# Substitutions in a minibinder against a Lysobacter dokdonensis SnoaL 2 domain containing protein

Target, the SnoaL 2 domain containing protein: MAVRLLFGAHDKDAMLFSHVFAPGAIVTDRERLFKGIVSIVAWQRDFETRYPAHSFEPLRLARSARNVVAHMRVRGEFPGSPRKLSYRIELRDHRIVAMRVSEVR

Starting binder: MSKSNKAKDIDMEKLKKKIKEHVEEMKKKGIELDLDEAIKKAKEEIEEMKDDDEELLGFAITLKSPKGRSLFIEIDGDDGSLDVYPSYKN

Predicted structure:
């Protein structure tokens, strides 16, 4: 549920993210850390600046215990499109408590 | 063999059947998919993941059709059942 909303929702705002992320959730992206819903929304705006007009195509989804790894192709109006990103997502009570975004070669 | 959600344990005959069903469904909608290519690419993806210990919940394949149509193969995390459906366009 939460993972599908994260990638599939059209408008990714604070209201949506309160259903996707736990209140104290942490997103880590390129050595930058964003804790809490307000900060994660700021991360999402930064992501949209780096990947304007992006869309996601799931390439692989795997699970180990409470961790989900999603490999995503990101296409958009940016140099080097398409790009592959890896999302490592820890879930608790059907919400994301931690998420690490990294580049896959 | 025992039922498992790891890539190495996917029932390849069931997967082929589900891919065929999807190809026939798309044909009814006027979309011609290459069944042999779809099966070949699904096998290749599973082989690349054969040493993974994680449960496989799904993966995509991209076909050589007009504009490279993609399919997503989803594996149910509870019972291992397979579904095939269109992925998003590029």
């Amino acid at each position: 549920m939460a993972v599908r909303l994260l990638f599939g929702a059209h408008d990714k705002d604070a209201m949506l993210f309160s259903h996707v992320f736990a209140p104290g959730a942490i997103v880590t992206d390129r050595e930058r850390l964003f804790k809490g819903i307000v900060s994660i929304v700021a991360w999402q705006r930064d992501f949209e600046t780096r990947y304007p007009a992006h869309s996601f195509e799931p390439l692989r989804l795997a699970r180990s215990a409470r961790n989900v790894v999603a490999h995503m192709r990101v296409r958009g109006e940016f140099p080097g499109s398409p790009r592959k990103l890896s999302y490592r997502i820890e879930l608790r009570d059907h919400r994301i408590v931690a998420m690490r975004v990294s580049e896959v070669r | 063999m025992s039922k498992s959600n790891k890539a190495k344990d996917i029932d390849m005959e069931k997967l082929k059947k589900k891919i065929k069903e999807h190809v026939e469904e798309m044909k009814k909608k006027g979309i011609e998919l290459d069944l042999d290519e779809a099966i070949k690419k699904a096998k290749e993806e599973i082989e690349e993941m054969k040493d993974d210990d994680e449960e496989l919940l799904g993966f995509a394949i991209t076909l050589k059709s007009p504009k490279g149509r993609s399919l997503f193969i989803e594996i149910d995390g509870d019972d291992g059942s397979l579904d095939v459906y269109p992925s998003y366009k590029n």

All structures and outcomes here were predicted by computation, and none was measured experimentally.

## Met49Arg, Gly58Phe and Ala60Gly

Binder Met49 lay against target Arg60, while Gly58 and Ala60, in the binder's first strand, made backbone hydrogen bonds to target Leu61 and Leu59. Under these substitutions, predicted affinity fell sharply. No reliable complex emerged. Phenylalanine may have crowded the paired strands, and arginine may have repelled target Arg60.

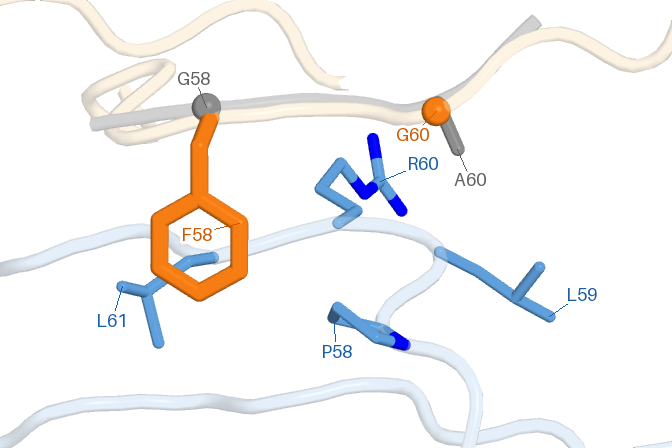
Gly58Phe and Ala60Gly overlaid on the earlier pose near target Leu59 and Leu61, with old side chains gray, new ones orange and target residues blue. In every panel, a dashed line is a polar contact in that particular model; the discussion ignores those that don't recur across predictions.

## Leu56Gln, Leu57Ile and Asn90Ala

Binder Leu57 paired with the backbone of target Leu61 and covered Leu61 through Arg63. Binder Leu56 only grazed the target, and Asn90 had no lasting contact. The thing to know about this mutant is that it greatly weakened the modelled interaction. Its placement became uncertain, possibly because branched isoleucine fitted the strand pairing poorly.

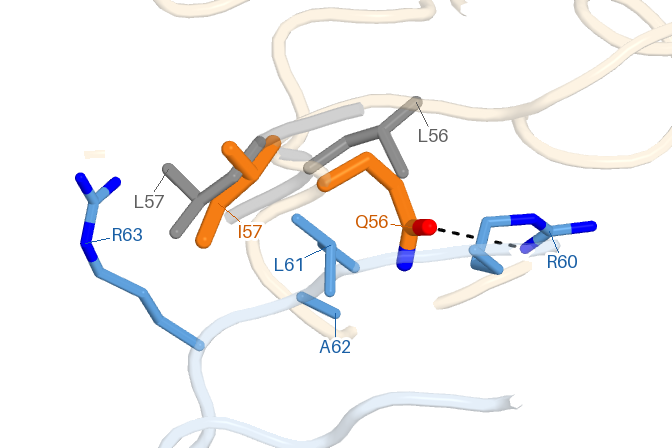
Leu57Ile and Leu56Gln beside target Arg60 through Arg63.

## Asp52Asn, Phe59Tyr and Glu74Ala

Binder Asp52 and Glu74 formed salt bridges with target Arg60 and Arg4 respectively, while binder Phe59 hardly reached the target. Prediction placed this mutant far below the baseline. It found no dependable binding mode, perhaps because two acids facing arginines were neutralized together.

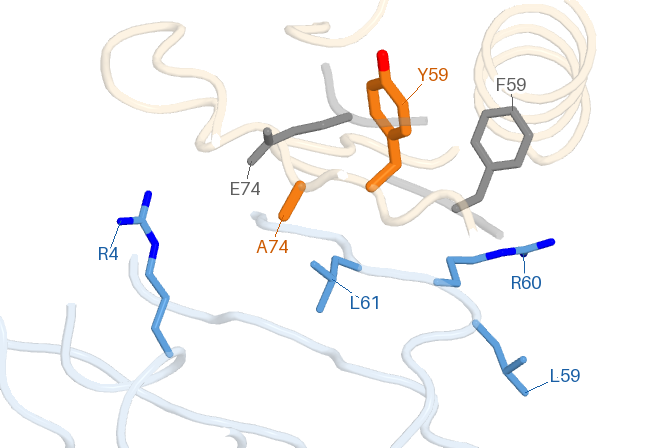
Phe59Tyr and Glu74Ala with target Arg4, Leu59 and Arg60.

## Leu57Gln, Gly77Asp and Tyr88Leu

Binder Leu57 lay across target Leu61 through Arg63. In the binder's loops, the Gly77 backbone hydrogen-bonded to target Arg63, and Tyr88 brushed target Phe56 and Glu57. This variant was predicted to be a much weaker binder than the baseline. No clear pose remained, and polar glutamine plausibly could not replace leucine's hydrophobic packing.

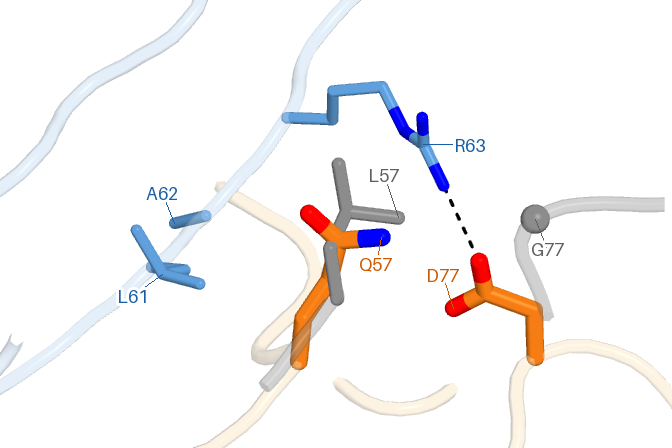
Leu57Gln and Gly77Asp near target Leu61, Ala62 and Arg63.

## Glu54Asp, Glu55Arg and Gly58Leu

Binder Glu54 touched target Ala62, Glu55 held target Arg63 by backbone and salt bridge, and Gly58 paired with target Leu61. The combination was likely a major setback. The complex could not be modelled reliably, with charge repulsion at binder position 55 and bulk at 58 both possible causes.

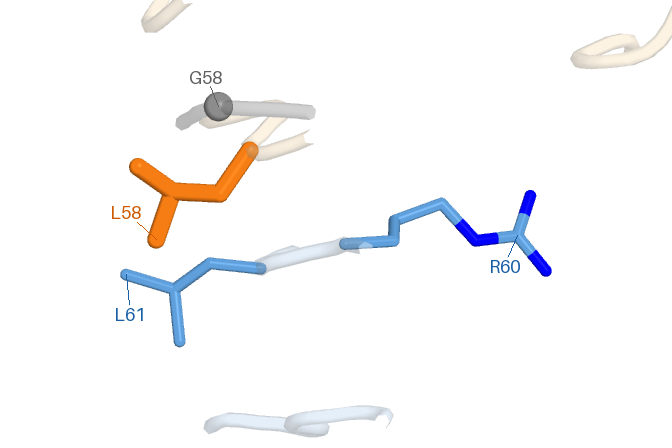
Gly58Leu overlaid on the earlier pose beside target Arg60 and Leu61.

## Ala60Ser, Glu74Trp and Gly80Val

Binder Ala60 paired with target Leu59, Glu74 in the second strand bridged to target Arg4, and Gly80 in the third had no stable contact. With these substitutions, predicted binding appeared enhanced, and the mutant became the baseline.

Ser60 kept alanine's contacts, while Trp74 settled against target Met1, Arg4 and Leu61. The pose shifted: binder Leu57 reached target Val68, binder Phe72 gained target Leu59 and Arg60, and binder Gly77 lost its hydrogen bond. The broad indole ring probably repaid the lost salt bridge by burying more surface, although its effect was not isolated.

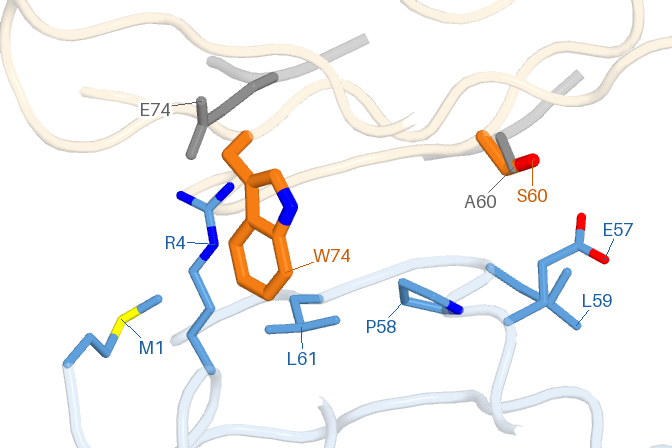
Ala60Ser and Glu74Trp with target Met1, Arg4, Leu59 and Leu61.

## His22Phe, Ile39Leu and Ser70Asn

His22 and Ile39 sat in the binder's helices without engaging the target, and second-strand Ser70 hydrogen-bonded to target Glu57. Under these substitutions, computed affinity dropped steeply. No trustworthy pose was found. The helix changes might have disturbed the binder's fold, but the contacts offered no explanation.

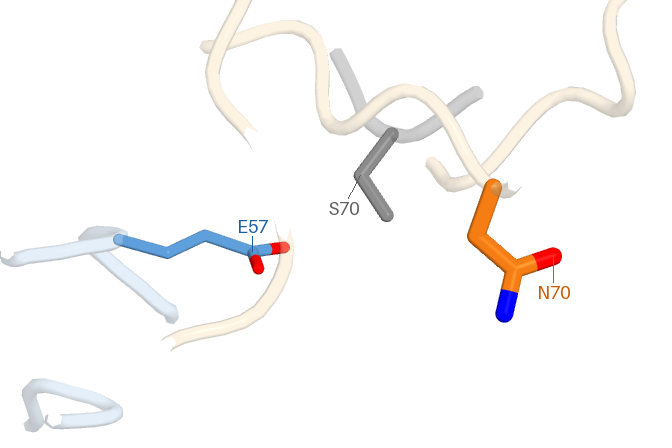
Ser70Asn overlaid on the earlier pose next to target Glu57.

## Met49His, Gly68Arg and Ser70Asn

In the binder's loops, Met49 rested on target Arg60 and Gly68 had no regular partner. Binder Ser70 bonded to target Glu57. The thing to know about this set is that it strengthened the predicted interaction, and it was carried forward.

His49 added a hydrogen bond to target Arg60, and Asn70 both bonded to and leaned on target Glu57. These gains may have outweighed binder Leu57 leaving target Ala62. Arg68 made no lasting contact. Since Asn70 was tolerated here, the helix substitutions became the likelier cause of the preceding loss.

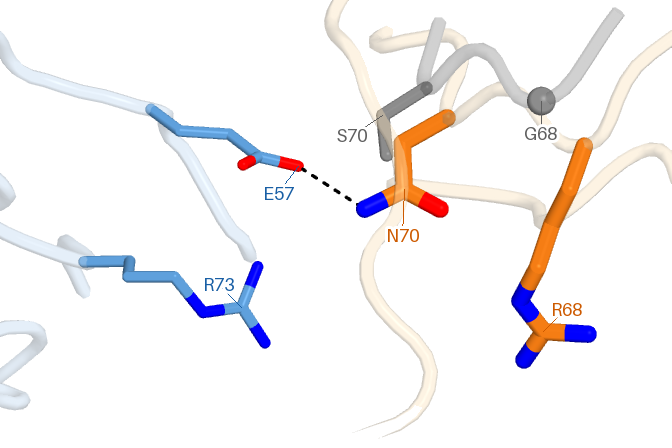
Ser70Asn and Gly68Arg with target Glu57 and Arg73.

## Glu44Lys, Gly58Ala and Phe72Met

Binder Phe72 spanned target Pro58 through Leu61, Gly58 paired with target Leu61, and helical Glu44 lay outside the interface. Modelling placed the mutant far below the baseline.

Met72 reached only target Glu57 and Pro58. Ala58 added packing against target Pro58 and Leu61, but binder Glu55 lost its salt bridge and binder Ser60 its packing. The flat aromatic ring probably covered this surface better, and even a methyl at binder position 58 may have been intrusive.

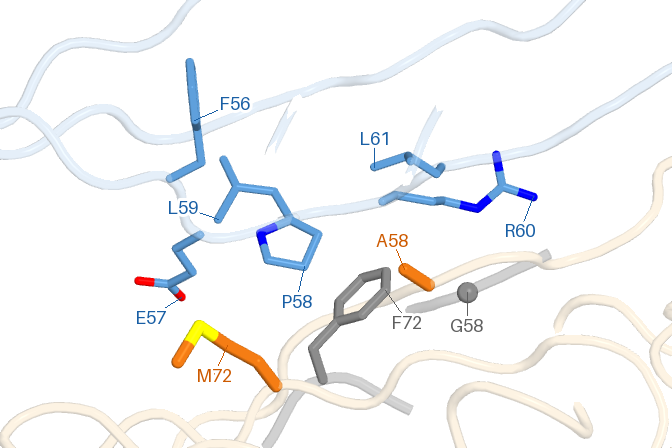
Phe72Met and Gly58Ala along target Phe56 through Leu61.

## His49Phe, Asp52Gly and Glu55Ala

Binder His49 and Asp52 made polar contacts with target Arg60, as Glu55 did with target Arg63. This variant was a weaker predicted binder than the baseline. Phe49 kept only packing, Gly52 disengaged, and Ala55 kept only its backbone bond. Binder Asp83 also lost its salt bridge to target Arg4, so the cost probably came from depriving arginines of polar partners.

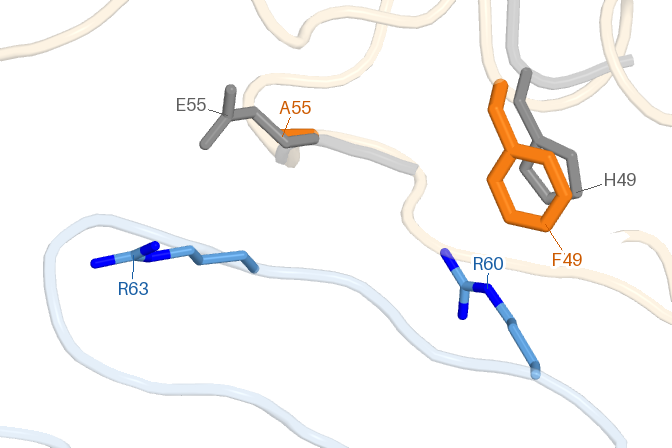
Glu55Ala and His49Phe with target Arg60 and Arg63.

## His49Trp, Glu54Asp and Glu55Lys

In the baseline, His49 hydrogen-bonded to target Arg60, and Glu54 and Glu55 formed salt bridges with target Arg60 and Arg63. These substitutions were likely a large setback for modelled binding. Trp49 covered target Arg60 and Ala62, and Asp54 touched target Arg63, but both bridges vanished, as did that of binder Asp52. Extra packing apparently could not replace charge pairing here.

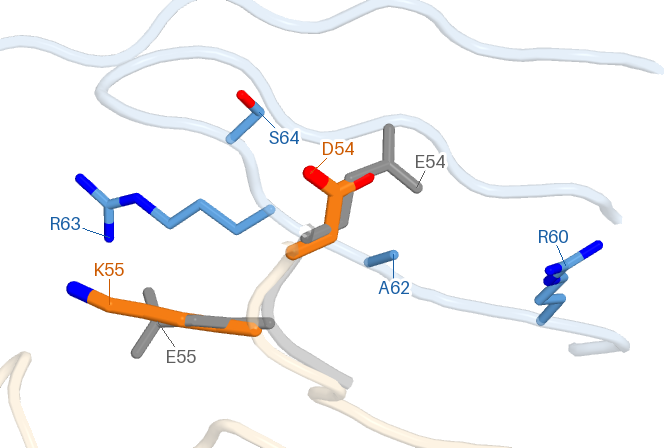
Glu55Lys and Glu54Asp near target Arg60, Ala62 and Arg63.

## His49Tyr, Glu55Ser and Trp74Ile

Binder His49 and Glu55 engaged target Arg60 and Arg63, while Trp74 covered target Met1, Arg4 and Leu61. With these changes, computed binding appeared greatly diminished. Tyr49 kept only packing, Ser55 only its backbone bond, and Ile74 no stable contact. Binder Ser81 also lost its hydrogen bond to target Arg4. Isoleucine was probably too short to stand in for tryptophan.

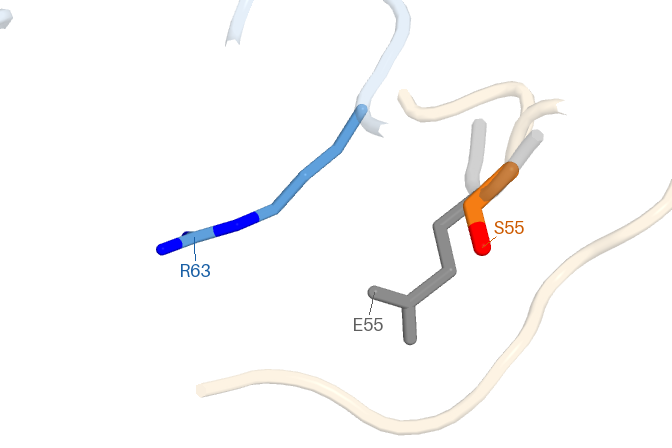
Glu55Ser beside target Arg63.

## Glu55Asp, Leu56Thr and Ser81Lys

Binder Glu55 bridged to target Arg63, Leu56 skimmed target Arg60 and Leu61, and third-strand Ser81 hydrogen-bonded to target Arg4. Under these substitutions, expected affinity went down.

Asp55 reached the backbone of target Ala65, and Thr56 paired with target Arg63, while binder Leu57 lost its backbone bond to target Leu61, suggesting that the strand pairing had slipped. Lys81 also put a positive charge near target Arg4.

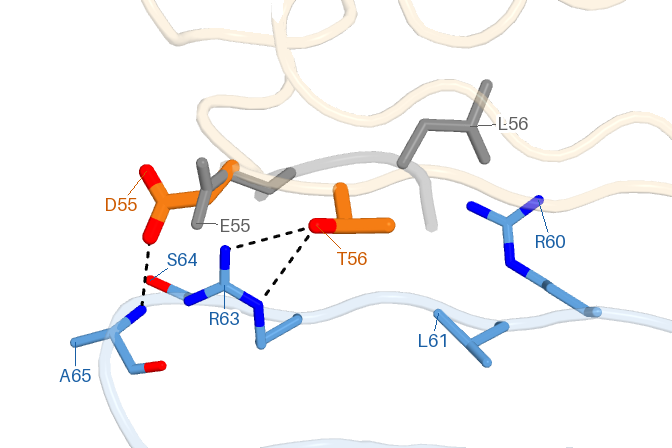
Glu55Asp and Leu56Thr with target Leu61, Arg63 and Ala65.

## Asp11Ser, Asp52Pro and Asp83Glu

Binder Asp52 and third-strand Asp83 bridged to target Arg60 and Arg4, while Asp11 sat in a binder loop outside the interface. The thing to know about this mutant is that it strengthened the computed interaction, making it the new baseline.

Glu83 kept its bridge, and neither Ser11 nor Pro52 held the target. Binder Leu56, Leu57 and Trp74 gained packing with target Arg60, Ala62 and Pro58 respectively, while binder His49, Asn70 and Phe72 lost some. Proline may have stiffened the loop, or the longer acid eased the fit, but the contacts did not settle this.

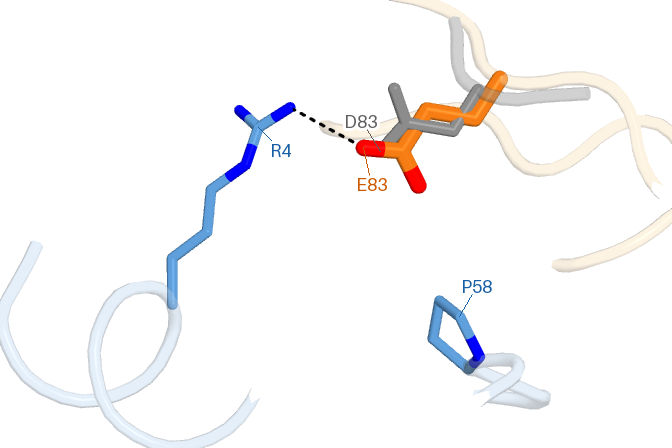
Asp83Glu with target Arg4 and Pro58.

## Glu54Ile, Glu55Ile and Tyr85Trp

Binder Glu54 bridged to target Arg60, Glu55 now held target Arg63 by backbone alone, and third-strand Tyr85 rested on target Glu57 and Pro58. Prediction put this mutant far beneath the baseline. No convincing complex formed, perhaps through lost negative charge or an oversized ring at binder position 85.

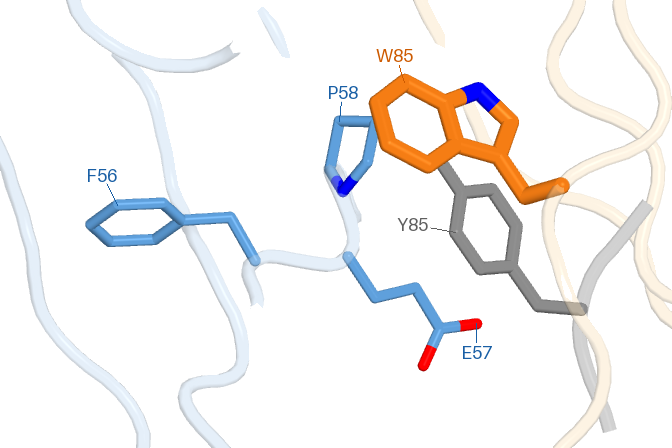
Tyr85Trp near target Phe56, Glu57 and Pro58.

## Glu54His, Glu55Ser and Glu83Val

These binder glutamates contacted target Arg60, Arg63 and Arg4 respectively. The variant was modelled as a weaker binder than the baseline. His54 moved to target Arg63 and Ser64, Ser55 kept the backbone bond, and Val83 disengaged. Gains elsewhere, including a hydrogen bond from binder Asn90 to target Arg75, seemingly did not offset the missing salt bridges.

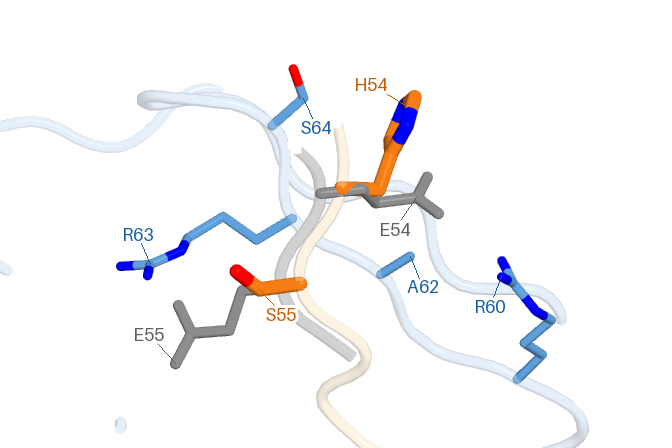
Glu55Ser and Glu54His with target Arg60, Arg63 and Ser64.

## Lys17Glu, Glu54Asp and Leu82Ile

Binder Glu54 bridged to target Arg60 and touched target Ala62. Lys17, in the binder's first helix, and Leu82, in its third strand, had no persistent target contacts. The mutant was likely a setback for predicted binding. Asp54 merely brushed target Arg63 and Ser64, suggesting that it was too short for the bridge, though the other substitutions could have acted indirectly.

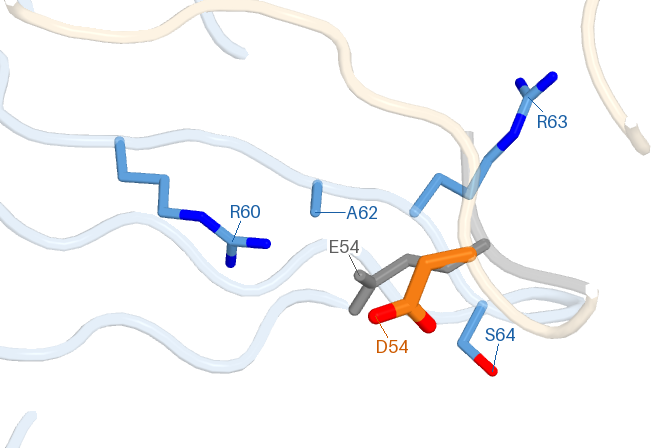
Glu54Asp near target Arg60, Arg63 and Ser64.

## Met49His, Ala60Ser, Glu74Trp and the other retained substitutions

The best design combined Asp11Ser, Met49His, Asp52Pro, Ala60Ser, Gly68Arg, Ser70Asn, Glu74Trp, Gly80Val and Asp83Glu. It was predicted to bind far better than the start, with a confidently modelled interface.

Final binder: MSKSNKAKDISMEKLKKKIKEHVEEMKKKGIELDLDEAIKKAKEEIEEHKDPDEELLGFSITLKSPKRRNLFIWIDGDDVSLEVYPSYKN

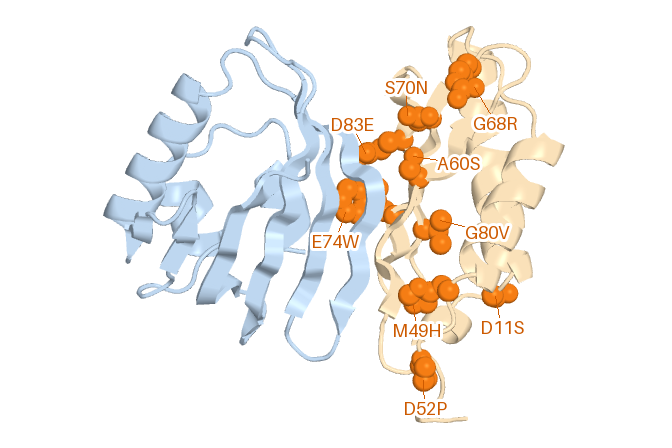
The final complex, with the target pale blue, the binder pale orange and side chains that differ from the start as orange spheres.

The predictions favored a binder strand pairing with target Leu59, Leu61 and Arg63 through the backbone at positions 55, 57, 58 and 60, with leucine at 57, glycine at 58 and a small side chain at 60. Alongside it, binder aromatics Phe72, Trp74 and Tyr85 covered the surface around target Pro58 and Leu61. Polar partners completed the site: binder His49 and Glu54 for target Arg60, binder Ser81 and Glu83 for target Arg4, and binder Asn70 for target Glu57.

Because substitutions came in groups, individual preferences remained inferences. The predictions argued against enlarging binder Gly58, replacing binder Leu57, Glu54 or Glu55, trading the rings at 72 and 74 for aliphatic side chains, and placing positive charges beside target Arg4, Arg60 or Arg63.